Q: The target is the probable tyrosine-protein phosphatase DG1060: MAHHIPPLNFGMVADDLYRSGQPNELNFPFLEKLQLKKIIFLAPDDPSQQFQNFVEDQDIELIHLGMDTHQNPWNPISEEIVISALKIILNPDNYPLHIMCNLGRHRTGTVVGCLRKLQRWNLTSIFEEYRRFAGSKVKLLNEQFIELFDTDLVTYNNAPQWLYLS

The starting binder is a nanobody: QVQLVESGGGLVQAGGSLRLSCAASGFTFKLYITHWYRQAPGKEREWVAAILSGSSETHYADSVKGRFTISRDNAKNTVYLQMNSLKPEDTAVYYCNVATFARGARLYDYWGQGTQVTVSS

Here is the predicted structure of the unmutated complex.
């Protein structure tokens, strides 16, 4: 049997679009099976050395959007970072794609919540998904971010097919 | 005209205690988070503690857990930082910060002027 252990808080957001916390060595065989092209990394600290080595060995492009956001771990992720992440997500050339932070909860959940808003999900459904992955703490401020986020700020040209079908 | 005024700083011997206050005025935001930060000379500003408006949810930096307590008095619109078992490493200017959505999904920071805490050995 394969030793294919998914990373913490793993989920499928859409076809070939995944979410999780930061993988460790036990998760690498699972990640290999996903055949990832790119990873969006939202955590403020650099990924672990083992994860950086894995990404290089697999020829995966790691896009670190969370750098220099250490100063306040309890504020929501910035609007600019969310827009940048969504532009990557809305380009099919970046697929298969994986979005992550340290625990796969709040930063990841905020970006995914704003994506669901682009997909025109009602807020009740968006918040149910957010809470399922996030657990508890400071989620009210992140949920307010998602509610206030203006999807017209995100421009895209040739989006993944799943965006048009939802 | 949001205003945040810190007070309660001073000189204290190691092992002592101080209580800092952050009095807020000039805003009516319903959801916001209040932070304490500190900055020692020549060092980067360091986050210390946070309390979310409308709840008793609090968070602390590892360096102060068990020694510092953040709290809020809604009647006085004031946030406190109780600092116990103070160490010389706690010497810094302490800043109160409020973060809230002031325009769309852009989070805006409001800062006080700071209050000096000096811990002698």
């Amino acid at each position: 049997m394969a030793h294919h252990i998914p990373p913490l808080n793993f989920g499928m957001v859409a076809d070939d679009l995944y979410r999780s916390g930061q993988p460790n060595e036990l998760n690498f065989p699972f990640l290999e099976k996903l055949q990832l092209k790119k990873i969006i990394f939202l955590a403020p600290d650099d990924p672990s050395q083992q994860f950086q080595n894995f990404v290089e060995d697999q020829d995966i492009e790691l896009i670190h959007l969370g750098m220099d956001t250490h100063q306040n771990p309890w504020n929501p992720i910035s609007e600019e970072i969310v827009i940048s992440a969504l532009k990557i997500i809305l380009n099919p050339d970046n697929y298969p794609l994986h979005i992550m932070c340290n625990l796969g909860r709040h930063r990841t959940g905020t970006v995914v919540g704003c994506l669901r808003k682009l997909q025109r999900w009602n807020l009740t459904s968006i918040f149910e998904e957010y809470r399922r992955f996030a657990g508890s703490k400071v989620k009210l401020l992140n949920e307010q971010f998602i509610e206030l986020f203006d999807t017209d700020l995100v421009t895209y040209n040739n989006a993944p097919q799943w965006l048009y079908l939802s | 005209q949001v205003q945040l005024v810190e007070s309660g700083g001073g000189l204290v011997q190691a092992g002592g205690s101080l209580r800092l206050s952050c009095a807020a005025s000039g805003f009516t935001f319903k959801l916001y988070i209040t932070h304490w930060y500190r900055q020692a000379p020549g060092k980067e500003r360091e986050w210390v503690a946070a309390i979310l408006s409308g709840s008793s949810e609090t968070h602390y930096a590892d360096s102060v857990k068990g020694r510092f307590t953040i709290s809020r008095d809604n009647a006085k619109n004031t946030v406190y930082l109780q600092m116990n078992s103070l160490k010389p490493e706690d010497t810094a200017v302490y800043y109160c910060n409020v973060a809230t959505f002031a325009r769309g999904a852009r989070l805006y920071d409001y800062w006080g002027q700071g209050t000096q805490v000096t811990v002698s050995s």

Where do they meet?

A: Every structure and effect described here is computed, not measured. The target offers a largely hydrophobic patch around L140, L141, Q144, F145, L148 and F149, and a loop bearing N72, W74, N75 and P76, with acidic E79 nearby. All three of the binder's CDR loops reach the patch, while its H35, Y37, W47, H59 and L107 meet the target loop. Numbering runs sequentially along each chain, not by an antibody scheme.

Q: What happens in the first step, with G104A, L107F and D109Y in CDR3?

A: Binder L107 rests against target N75, while G104 grazes target L148 and D109 grazes N75. Together the substitutions are predicted to weaken binding severely, and no reliable pose emerges. Two new aromatic rings may crowd the target loop, but no single substitution can be blamed.

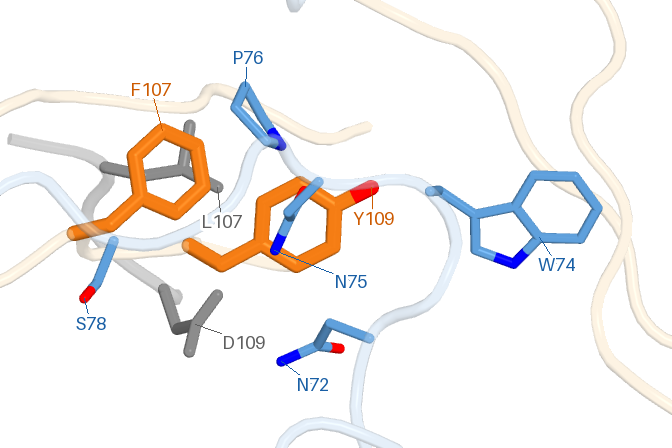
L107F and D109Y are shown near target N75 and P76, with old side chains gray, new ones orange and target residues blue. Only one of the repeated predictions is pictured each time, with dashes for its possible hydrogen bonds; the description keeps to bonds found in a majority of the models.

Q: What about L31W, A99P and F101I?

A: In CDR1, L31 lies against target L140, L141 and Q144. In CDR3, A99 brushes target N75, and F101 covers target P76, L141, Q144, F145 and L148. This set is predicted to diminish binding greatly, leaving the binder's placement uncertain. Tryptophan's bulk, proline's backbone constraint or isoleucine's branching could each spoil the fit.

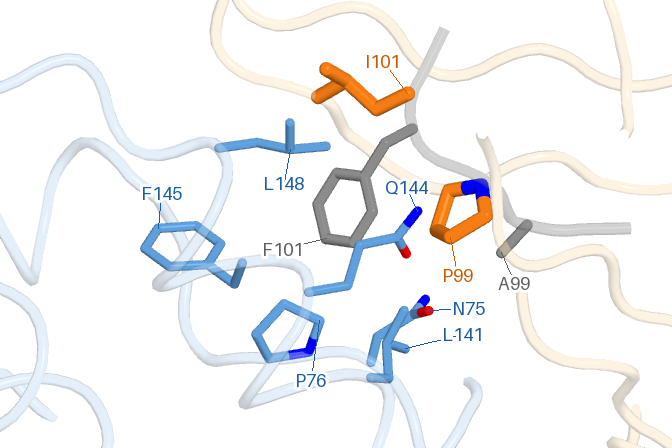
F101I and A99P are shown with target N75, L141 and F145.

Q: And A50I alone?

A: A50, in CDR2, only skims target W74. Isoleucine is predicted to weaken binding. It makes fuller contact with W74, and binder E57 gains a salt bridge to target K139, but binder Y37 loses its hydrogen bond to target N72 and binder F101 leaves target P76. The added bulk may shift the binder, costing more than it gains.

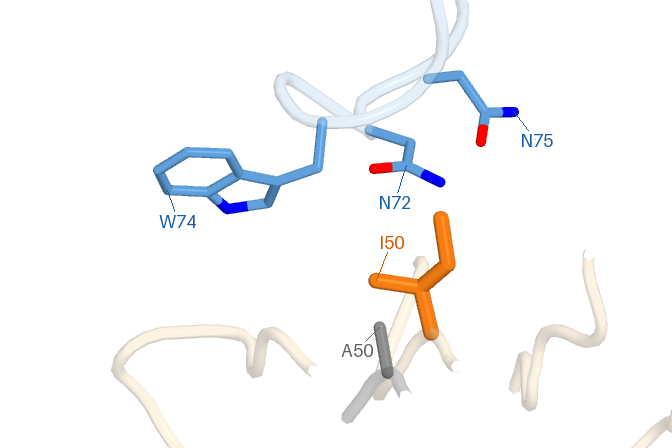
A50I is shown beside target N72, W74 and N75.

Q: How do I33L, F101L and D109E fare?

A: I33, in CDR1, touches target L141, binder F101 spans the patch and target P76, and binder D109 grazes target N75. The combination is predicted to strengthen binding and becomes the best design so far. L33 reaches target W74 as well as L141, L101 keeps the patch but lets go of P76, and E109 still only grazes N75. The leucines may fit this hydrophobic surface better, though the effects cannot be separated.

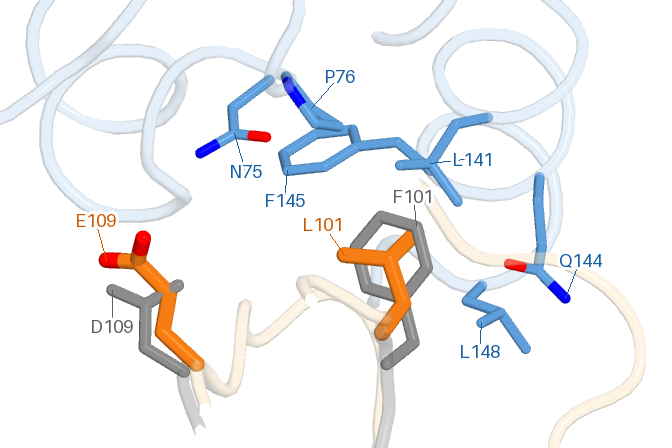
F101L and D109E are shown with target N75, L141, F145 and L148.

Q: Building on that, what do L31I, H59Q and R106S do?

A: Binder L31 contacts target L140, L141 and Q144, H59 in CDR2 leans on target W74, and R106 in CDR3 forms a salt bridge with target E79. The step is predicted to diminish binding. I31 loses L140, Q59 keeps W74, which binder A50 now also meets, and S106 holds E79 by a hydrogen bond instead. Lost hydrophobic contact or lost charge pairing could contribute.

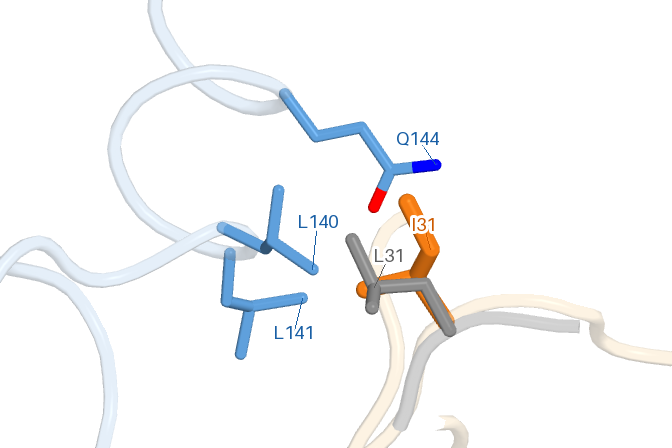
L31I is shown against target L140, L141 and Q144.

Q: What comes of A99Q, G104S and L107K?

A: Binder A99 and G104 lightly touch target N75 and L148, respectively, and binder L107 sits on target N75 and P76. These substitutions are predicted to weaken binding sharply. There is no dependable pose to explain why, though larger polar groups may be hard to fit in these places.

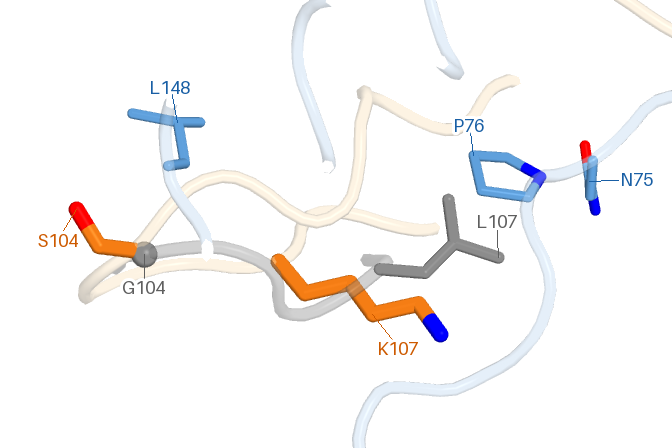
L107K and G104S are overlaid on the earlier design's pose, near target N75, P76 and L148.

Q: What about R106H by itself?

A: Binder R106 pairs with the negative charge of target E79. Histidine is predicted to leave binding about the same, and arginine stays. H106 hardly reaches E79, while binder L101 trades target L148 for P76. The salt bridge therefore seems dispensable, which suggests that its loss alone does not explain the setback in the step containing R106S.

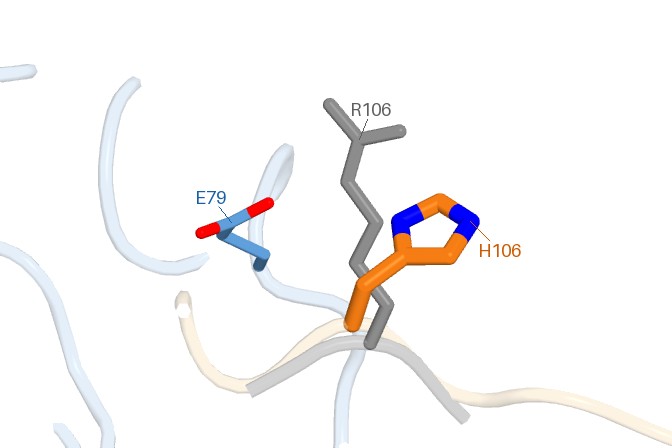
R106H is shown beside target E79.

Q: And E57K, L101K and G104L?

A: E57, in CDR2, skims target V138. Binder L101 nestles against target L141, Q144, F145 and L148, and binder G104 brushes that same L148. Predicted binding is greatly diminished, with no trustworthy placement. A charged lysine in the hydrophobic patch is a plausible cause, although the other substitutions may add to it.

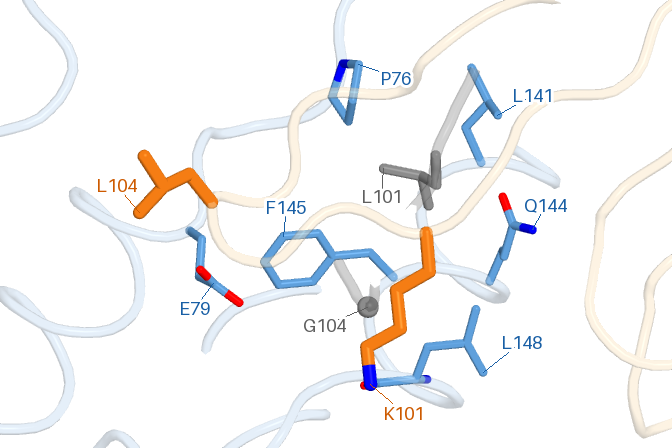
L101K and G104L are shown with target L141, F145 and L148.

Q: How does the design respond to H59Q, A99Y and L101F?

A: Binder H59 rests on target W74, A99 grazes target N75, and L101 occupies the patch. The trio is predicted to weaken binding drastically, and the pose becomes uncertain. Both Q59 and F101 appear in earlier designs with defined interfaces, so suspicion falls on the large tyrosine at 99, without proof.

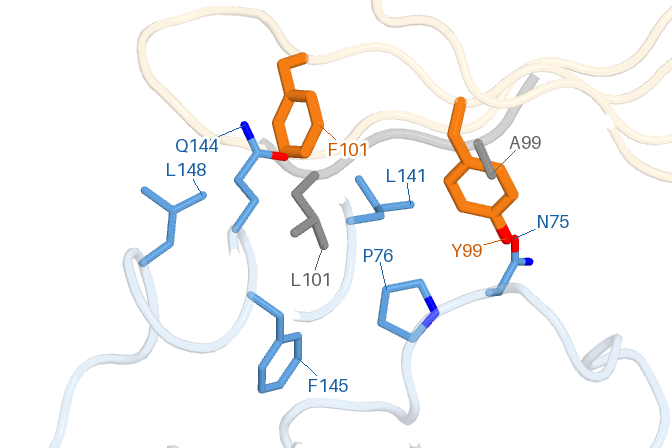
L101F and A99Y are overlaid on the earlier design's pose, near target N75, L141 and F145.

Q: What does A102G do?

A: A102, in CDR3, has no consistent contact with the target. Glycine is predicted to boost binding, so it joins the best design so far. G102 just reaches target L148, and neighboring binder L101 shifts from L148 to target P76. The same shift accompanies R106H without benefit, so the contacts don't readily explain the gain. Glycine's backbone freedom may let the loop settle more comfortably.

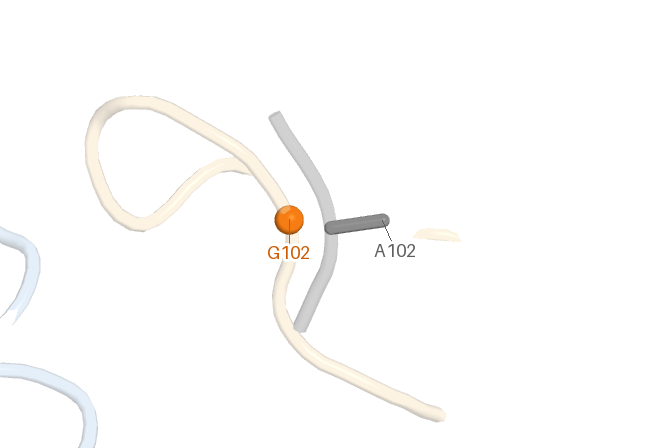
A102G is shown with no target residue close enough to draw.

Q: With G102 in place, what about A99S?

A: Binder A99 makes only glancing contact with target N75. Serine is predicted to diminish binding, even though it forms a hydrogen bond to N75. That bond may not repay the cost of stripping water from the hydroxyl, or the space may be too tight for anything beyond alanine.

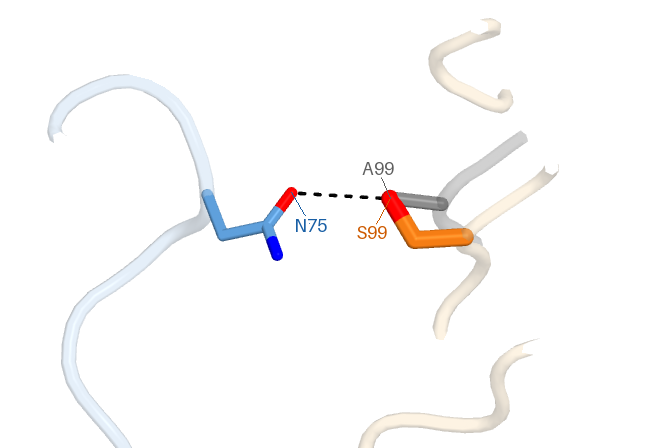
A99S is shown next to target N75.

Q: And A105D?

A: A105, in CDR3, tucks against target F145, L148 and F149. Aspartate is predicted to weaken binding severely. It keeps contact with F145 and L148 and hydrogen-bonds to the F149 backbone, but lies close to target E79, which loses its salt bridge to binder R106. The likely problem is a negative charge pressed against hydrophobic residues and near another acid.

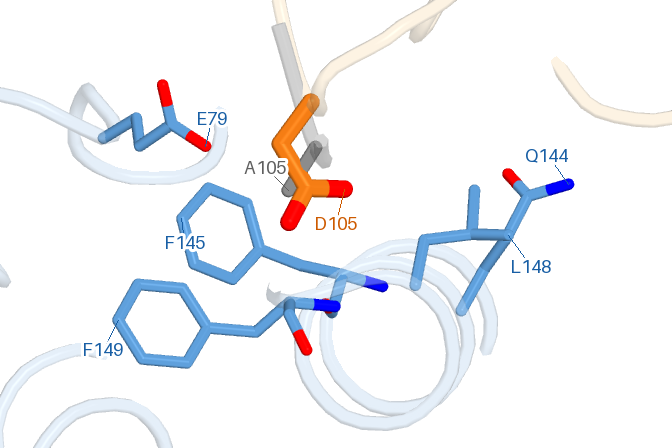
A105D is shown among target E79, F145, L148 and F149.

Q: What happens with A99L, A105E and R106K?

A: Binder A99 brushes target N75, A105 sits on target F145, L148 and F149, and R106 pairs with target E79. This step is predicted to diminish binding steeply and yields no reliable pose. Glutamate may repeat aspartate's trouble at 105, and leucine may crowd position 99, but neither is isolated here.

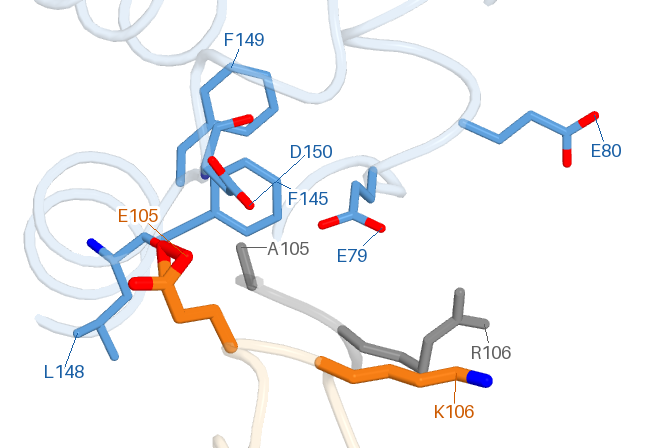
A105E and R106K are shown with target E79, E80, F145 and F149.

Q: How about A105W?

A: The binder's alanine presents just a methyl group to target F145, L148 and F149. Swapping in tryptophan is predicted to weaken binding greatly, with no clear placement on the target. Since tryptophan is uncharged, its size is the likelier obstacle.

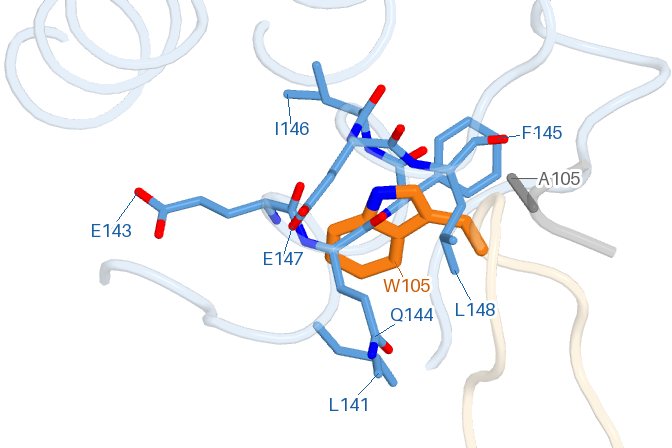
A105W is overlaid on the earlier design's pose, near target Q144, F145 and L148.

Q: And A105F?

A: This replaces the same alanine against target F145, L148 and F149. Phenylalanine, too, is predicted to diminish binding sharply, again without a dependable pose. Aromatic neighbors can favor another ring, but this spot seems to have room only for something small.

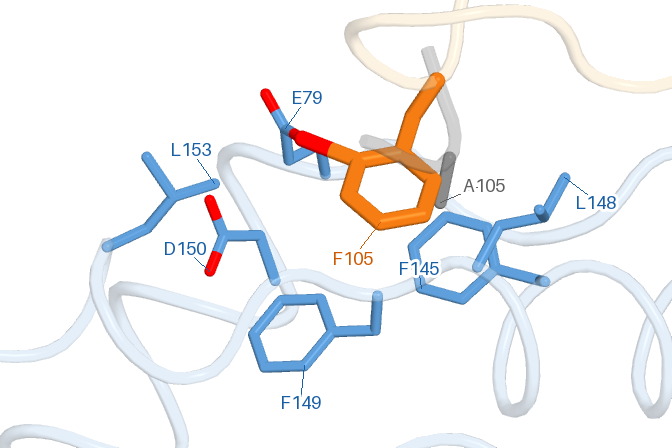
A105F is shown with target F145, L148 and F149.

Q: What does G54T do?

A: G54, in CDR2, makes no lasting target contact. Threonine is predicted to strengthen binding and is kept. It lightly touches target L140, while binder framework residue W47 loses contact with target P73. Such small contact changes hardly explain the gain; threonine may steady CDR2 or cover the edge of the patch.

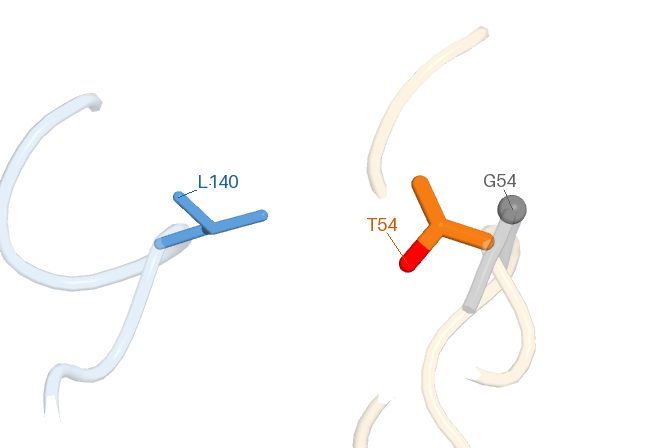
G54T is shown beside target L140.

Q: Which design is best overall?

A: The one carrying I33L, G54T, F101L, A102G and D109E. It has a confidently modelled interface and is predicted to bind far better than the start.

Its sequence is: QVQLVESGGGLVQAGGSLRLSCAASGFTFKLYLTHWYRQAPGKEREWVAAILSTSSETHYADSVKGRFTISRDNAKNTVYLQMNSLKPEDTAVYYCNVATLGRGARLYEYWGQGTQVTVSS

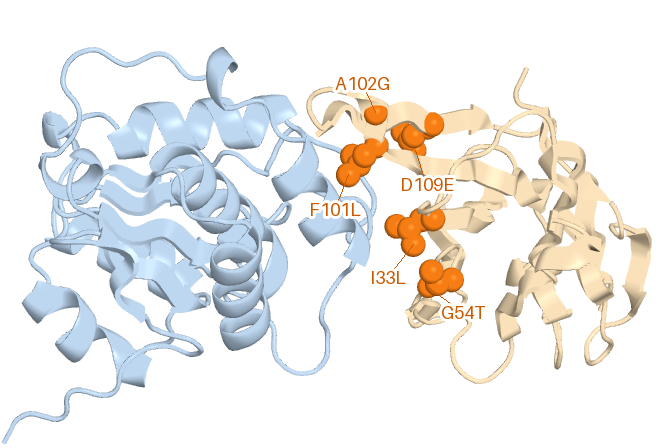
The final complex is shown with the target pale blue, the binder pale orange and side chains that differ from the start as orange spheres.

Q: So what does this target want from a binder?

A: The predictions favor modestly sized nonpolar side chains on the hydrophobic patch. Binder leucines 31, 33 and 52 cover the area around target L140 and L141, L101 spans target P76, L141, Q144 and F145, and A105 fits against target F145, L148 and F149. Glycine at binder position 102 and threonine at 54 are each favored despite little direct contact.

At the target loop, the favored design uses polar and aromatic groups. Binder H35 hydrogen-bonds to target N72 and N75, Y37 bonds to N72, and W47 and H59 rest on target W74, with binder L107 against N75. None of these is changed alone, so their individual worth is unknown. Binder R106 pairs with target E79, though histidine does about as well.

The predictions argue for keeping alanine at binder positions 50, 99 and 105, and especially against acidic or aromatic residues at 105. Less certainly, they disfavor lysine at 101 or 107. An extra contact or hydrogen bond is not enough by itself to improve predicted binding.